Substitutions in a minibinder designed against the ribosomal silencing factor RsfS

The starting design was a 91-residue minibinder that lay with its second helix across strands of RsfS from a Bacillota bacterium, while its first helix reached an adjoining target helix. Nothing was measured at the bench: all structures and outcomes described here are computational predictions.

Target: MHRFRRRWIRPASISSSSWEGIIAASERGESTLTPTEIATHAARIALDKRASDVQILDLQGLTIMTDYFVIASGDNVQLVRAVCNGISEYLEERGVYYRRLEGWDEARWVLMDYGDVIVHVFQDDARKYYDLERLWGDAPRLRPVGEGETLRLVGVDE

Starting design: SEKERKEREAREALLGMLAELRKLLDRLEAAVNEPEETQDKRDEIRTLTIMIITPTHGARRLIREFPVLKPYEGELERLVARAIRLVKKYQ

Modelled complex:
Amino acid sequence: MHRFRRRWIRPASISSSSWEGIIAASERGESTLTPTEIATHAARIALDKRASDVQILDLQGLTIMTDYFVIASGDNVQLVRAVCNGISEYLEERGVYYRRLEGWDEARWVLMDYGDVIVHVFQDDARKYYDLERLWGDAPRLRPVGEGETLRLVGVDE
Amino acid sequence: SEKERKEREAREALLGMLAELRKLLDRLEAAVNEPEETQDKRDEIRTLTIMIITPTHGARRLIREFPVLKPYEGELERLVARAIRLVKKYQ
Repeated sequence: MHRFRRRWIRPASISSSSWEGIIAASERGESTLTPTEIATHAARIALDKRASDVQILDLQGLTIMTDYFVIASGDNVQLVRAVCNGISEYLEERGVYYRRLEGWDEARWVLMDYGDVIVHVFQDDARKYYDLERLWGDAPRLRPVGEGETLRLVGVDE
Repeated sequence: SEKERKEREAREALLGMLAELRKLLDRLEAAVNEPEETQDKRDEIRTLTIMIITPTHGARRLIREFPVLKPYEGELERLVARAIRLVKKYQ
């Protein structure tokens, strides 16, 4: 069984005493990130891990499925998984956990669903053929700029 | 033979997308038919819908760009019709 397929790392609710300690530790003084912050950090981490073609699509106003797509590419399985792990580890340290993980075993298209942000990490050939940017061509495209405390999202001209 | 290589690569990609679509649709049907309405069910259906829409777009683009792939259009559109029925049934 793939370890990311089990829902034990999914904090849906505080419904048993075994979960109270884990949830409390996760929320111990750490701030909840906004969807914009989640998308921005995910994109920044993908760039830091040497992913290519990193983009953020702003889907607000276009669909109710989510607020942002974060899209990145890597040229091999190891890079795709390293990008995904970098994102999840960073966000988990800040109390943010994906709700669903798909595609990990083949790692041609890995999807991490954070609710209001969905992270897509493709191998290069899958990125080319799925062409999410064209599918959502009306979505504003954003990119992260800056580092640390100055990190923010800006629009991509042209 | 550059044309032939590009056509082989596009065919392999399309076949992979169709295989993935078939698997995702089976999962979506199971999720839609789950009798308990939970946030987990809603999240799963949303994720699967996103995963189905994406390769559908890619597959249609490949068929449009590579006429040799037109024989696959019937199967693709049957899979799309199934997806639409499942999503409408849930909504």

At the centre of the interface, binder I50, M51, T54 and P55 covered a largely hydrophobic target surface including M65, F69, W109, L111, I118, Y130 and L132. On one side, binder R27, D43, E44 and R46 formed salt bridges with target E102, R99, R100 and D113, respectively, and binder T47 hydrogen-bonded to that aspartate. On the other, binder A13, M17 and L62 surrounded target Y129, and binder H57 and R61 hydrogen-bonded to the nearby target backbone. Each design was made from the best design so far and compared with it.

Design 1 combined D40T and R46G and came out far behind in the prediction. Binder D40 had made no consistent contact, whereas R46 had paired with target D113 and hydrogen-bonded to the backbone of target M65 and G115. The new complex could not be placed reliably. Glycine removes those side-chain interactions and tends to weaken helices, making R46G the likelier cause. Neither substitution was kept.

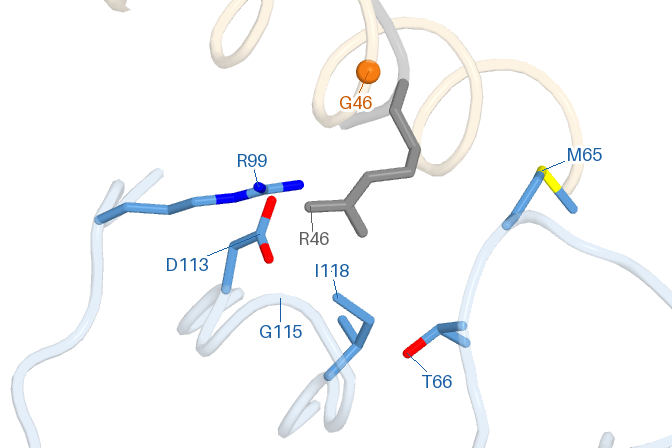
R46G near target M65, R99, D113 and G115, with the old side chain in gray, the new one in orange and target residues in blue. Here and below, any dashes link polar atoms that lie close in one sampled model; only those that persist from model to model count as bonds in the text.

With E44A and L48F, design 2 came out ahead and became the best design so far. Alanine gave up the salt bridge to target R100 but stayed against that residue. Phenylalanine reached target E102, where leucine had made no lasting contact, and binder D43 settled against target R99 and R100. Closer packing may have outweighed the lost charge pair, although the two contributions were not separated.

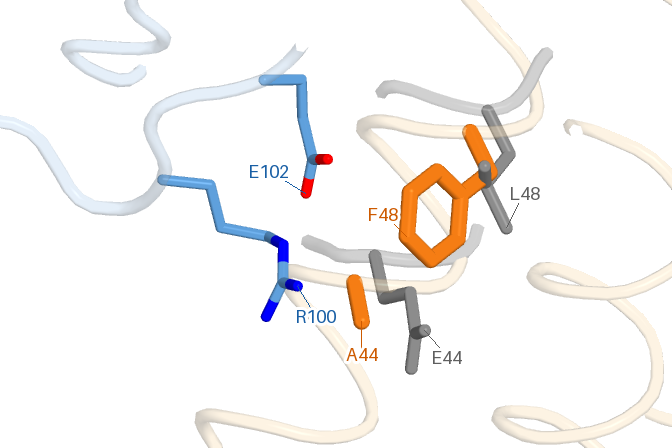
E44A and L48F beside target R100 and E102.

Design 3, carrying F48W and R61W, fell behind in the prediction and was dropped. Tryptophan at binder position 48 met target E102 as phenylalanine had. At position 61, it rested against target Y129 and R134, replacing arginine's salt bridge to target D131 and hydrogen bonds to the backbone of target K128 and Y129. The binder also shifted. Added aromatic bulk may have been a poor exchange for those polar interactions.

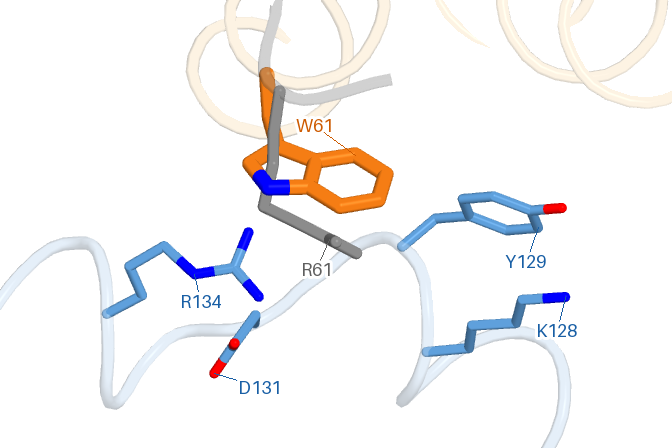
R61W with target K128, Y129, D131 and R134.

A13F and H57K put design 4 behind, and both were discarded. Phenylalanine extended alanine's contact with target Y129 to A126 and Y130. Lysine kept histidine's contact with target L135 and added a hydrogen bond to its backbone. However, binder R61 lost its salt bridge to target D131, and binder R46 no longer lay against target G115. Local gains may therefore have come at a cost elsewhere.

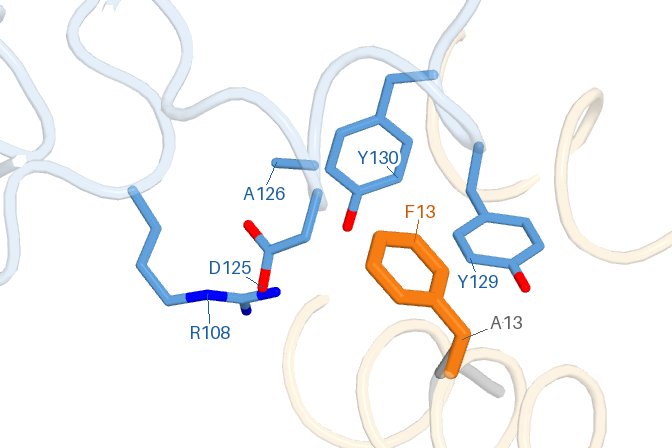
A13F with target A126, Y129 and Y130.

Design 5 introduced M17N and G58P and came out far ahead, so both were carried forward. Asparagine lost methionine's contact with target Y130 but hydrogen-bonded to Y129. Proline lay against both tyrosines, where glycine had only grazed Y129. Binder T49, I50 and H57 gained contacts with target M65, F69 and R134, respectively, while a few others lapsed, including that of binder F48 with target E102. Proline often disrupts helices, but here its ring plausibly suited the aromatic faces. Credit belongs to the pair.

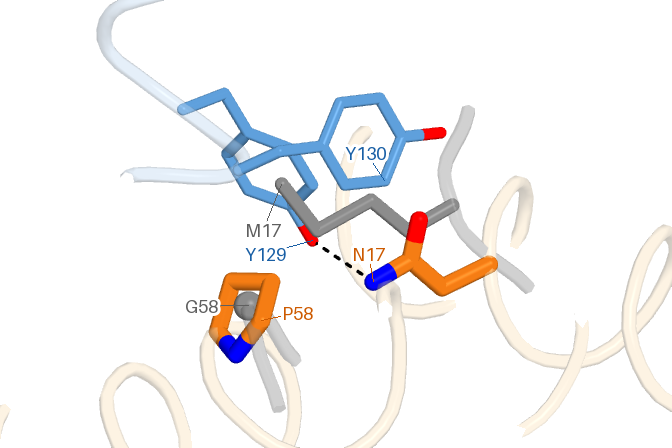
M17N and G58P beside target Y129 and Y130.

T49E alone left design 6 far behind in the prediction, and threonine was retained. It had rested against target M65, whereas glutamate found no stable partner. The binder moved, and its H57 lost contact with target R134. A longer, charged side chain was probably ill suited to the edge of this hydrophobic patch.

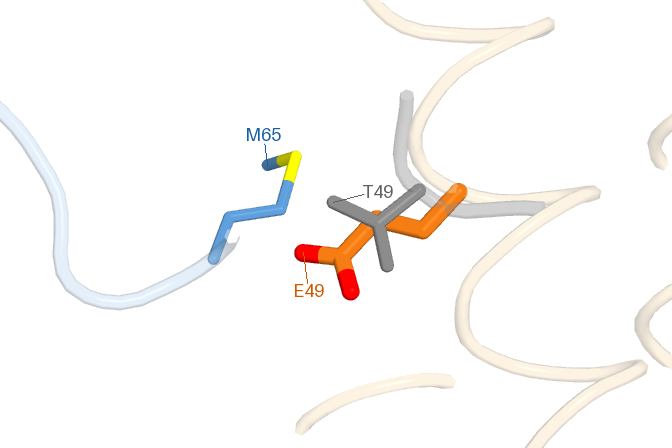
T49E beside target M65.

Design 7 paired R27Q with L62K and also came out far behind. Glutamine lost arginine's salt bridge to target E102, and lysine lost leucine's contact with target Y129. In the displaced complex, binder D43 and A44 no longer lay against target R100, nor binder P55 against target W109. Putting a charge in place of a leucine beside the tyrosine may have been costly, but this design could not distinguish the substitutions. Neither was kept.

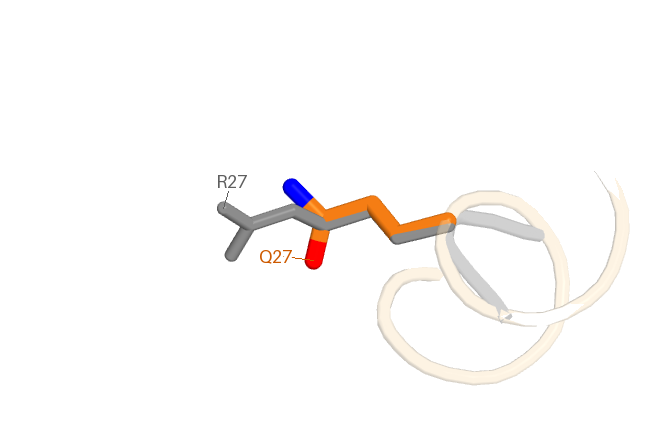
R27Q, with the old binder superimposed on the new pose and no target residue near enough to be drawn.

The single substitution P58I sent design 8 far behind. Proline had fitted against target Y129 and Y130; with isoleucine, the model found no dependable arrangement of the complex. Hydrophobicity alone was evidently insufficient, and the site may require proline's compactness or its effect on the backbone. Proline stayed.

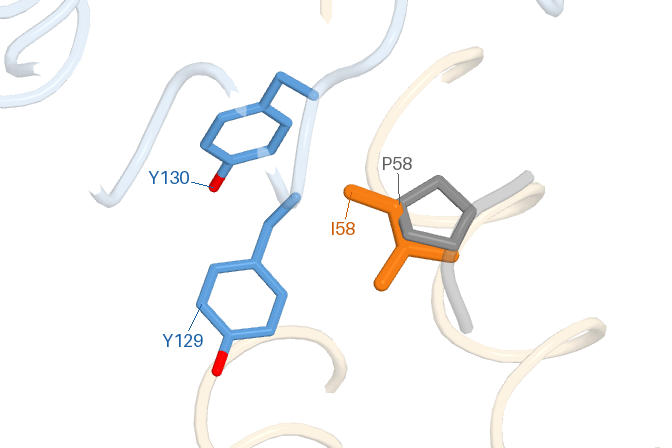
P58I beside target Y129 and Y130.

Design 9, with D43E and R61I, came out far behind and was set aside. Glutamate preserved the salt bridge to target R99 but lost aspartate's close packing against R99 and R100. Isoleucine could not reproduce arginine's hydrogen bond to the backbone of target Y129. The binder adopted a different orientation, perhaps because both ends of the interface had been disturbed together.

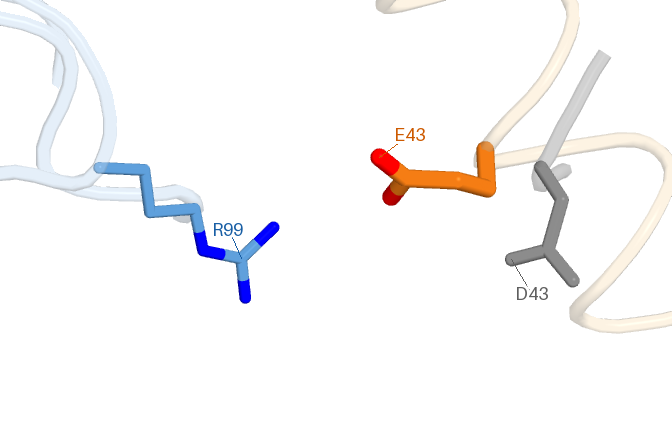
D43E beside target R99, with the old binder superimposed on the new pose.

R27I brought design 10 out level with the best design so far and was not adopted. Isoleucine made no consistent contact, removing both the salt bridge to target E102 and an unfavorable approach to positively charged target R100. Binder F48 regained its contact with E102. These effects may have cancelled. The tolerance of this position also points toward L62K as the larger liability in design 7.

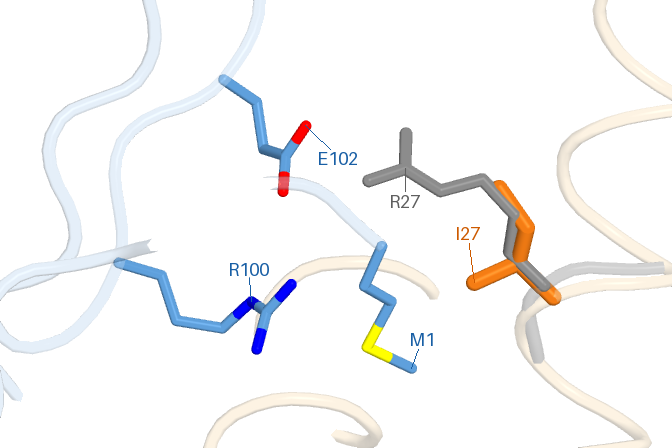
R27I with target M1, R100 and E102.

For design 11, D43E was combined with I53T, and the result was far behind in the prediction. Binder D43 had engaged target R99 and R100, while I53 had only brushed target M65 and L135. The new complex was too uncertain for its contacts to be read, and neither substitution was retained. Both designs containing D43E had fared badly, suggesting a preference for the shorter acid, though each carried a second change.

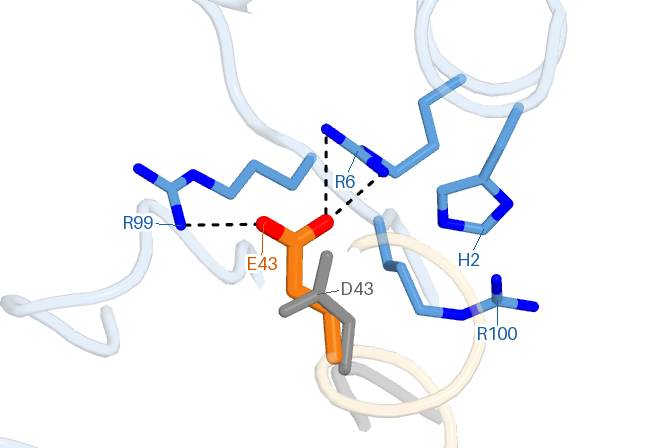
D43E with target H2, R6, R99 and R100.

L25A and I53V left design 12 behind, and it was dropped. Neither leucine nor alanine at binder position 25 engaged the target. Valine kept a faint contact with target L135 but no longer reached M65, and binder H57 lost target R134. These small differences explain little; shortening L25 may instead have weakened the binder's own packing.

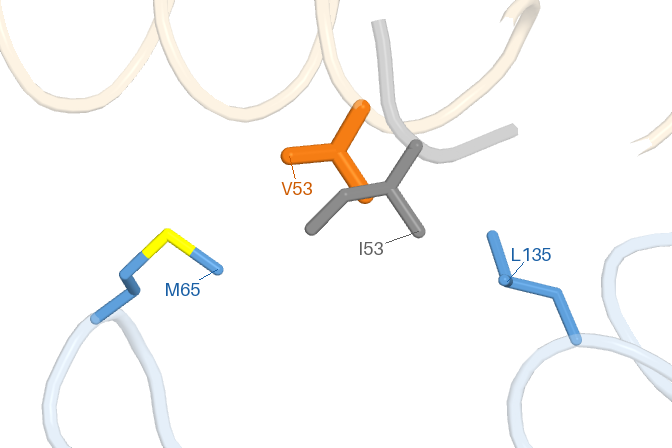
I53V near target M65 and L135.

Design 13 carried R46K and I53V and came out far behind. Lysine kept the salt bridge to target D113 and hydrogen-bonded to the backbone of target M65 and G115, while valine lost touch with the target. Binder T47 and M51 gained contacts with target L111, but binder I50 lost target F69. The contacts do not readily account for so large a decline, and neither change was kept.

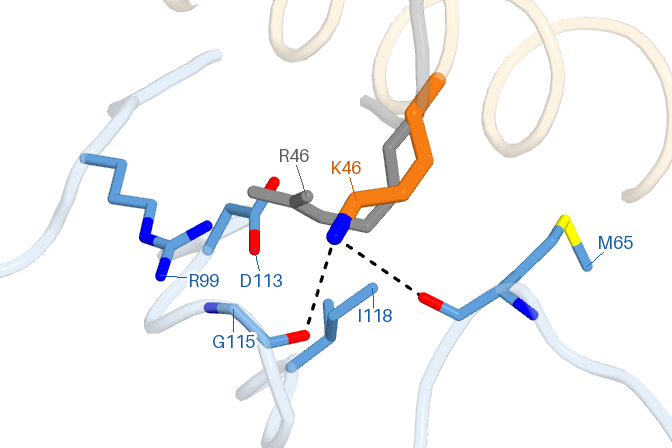
R46K with target M65, R99, D113 and G115.

With P55V alone, design 14 came out ahead in the prediction and became the best design so far. Valine rested against target W109 as proline had, and binder H57 exchanged its contact with target R134 for one with D131. With so little change in contacts, the benefit may have come from restoring a backbone hydrogen-bond donor in the helix while keeping a small nonpolar side chain.

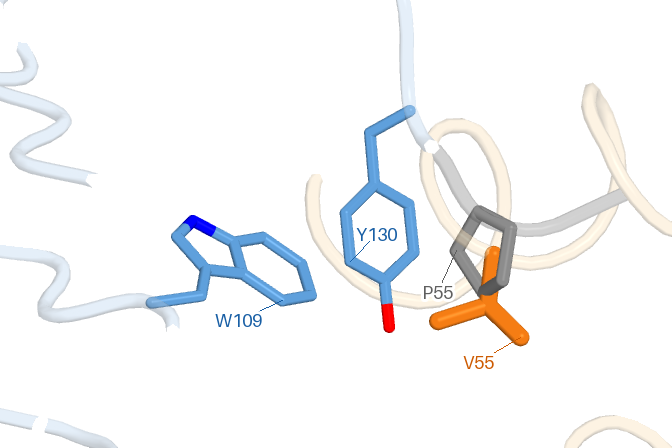
P55V beside target W109 and Y130.

R46Y and V55Y put design 15 far behind, and both were rejected. Tyrosine at binder position 46 hydrogen-bonded to the backbone of target M65 and G115 but could not form arginine's salt bridge with target D113. At position 55, tyrosine touched target Y130 as well as W109. Binder T47 and H57 lost contacts with target E102 and D131, respectively. Crowding or the missing charge could have been responsible.

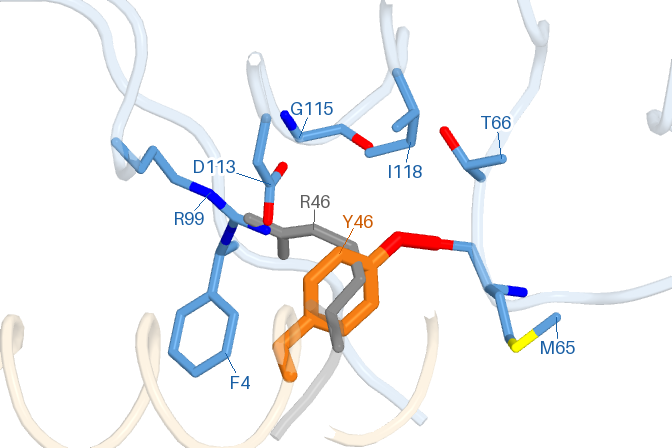
R46Y with target M65, R99, D113 and G115.

Design 16, with Q39Y and I53V, came out about even and was not taken forward. Tyrosine lost glutamine's marginal contact with target R99. Valine gave up isoleucine's contact with target M65 and only skimmed L135 and W136, and the binder shifted. Valine was thus tolerable here, suggesting that L25A and R46K had contributed to the earlier declines.

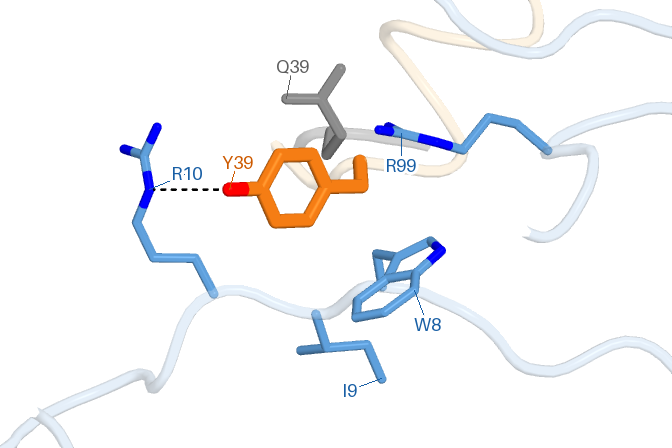
Q39Y with target W8, I9, R10 and R99.

The best design overall was design 14, which carried M17N, E44A, L48F, P55V and G58P. It came out far ahead of the starting design, with a confidently predicted interface.

Final design: SEKERKEREAREALLGNLAELRKLLDRLEAAVNEPEETQDKRDAIRTFTIMIITVTHPARRLIREFPVLKPYEGELERLVARAIRLVKKYQ

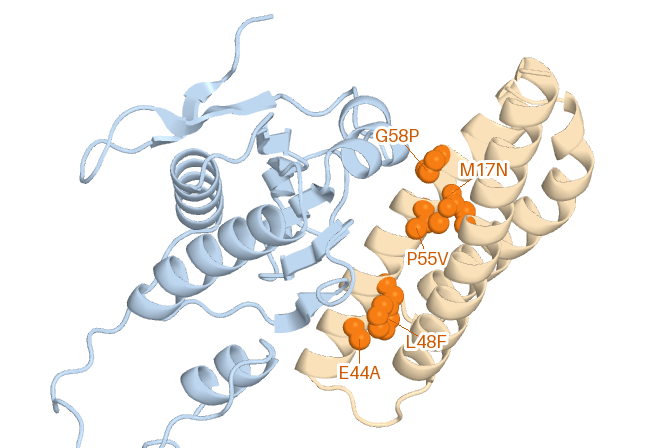
The final complex, with the target in pale blue, the binder in pale orange and side chains differing from the start as orange spheres.

For this target, the predictions favored a binder helix presenting modestly sized, uncharged side chains to the hydrophobic surface. Binder T49 and I50 covered target M65, with I50 also reaching F69 and I118, while binder M51, T54 and V55 covered target W109. The first three of these and T54 came from the starting design, and I50, M51 and T54 were never varied. Around target Y129, the favored arrangement was a compact proline at binder position 58, a hydrogen-bonding asparagine at 17, alanine at 13, leucine at 62 and an arginine at 61 able to reach the target backbone.

On the charged side, the predictions favored binder D43 against target R99, with A44 and F48 beside target R100, and binder R46 and T47 engaging target D113. Every design replacing R46 fell far behind, although always with a second substitution. The salt bridges made by binder R27 and E44 appeared dispensable. The clearest changes to avoid were glutamate at position 49 and isoleucine at 58, each tested alone. Paired substitutions also argued against lengthening D43, charging position 62 or placing bulky aromatics at 13, 55 and 61, even where they added contacts.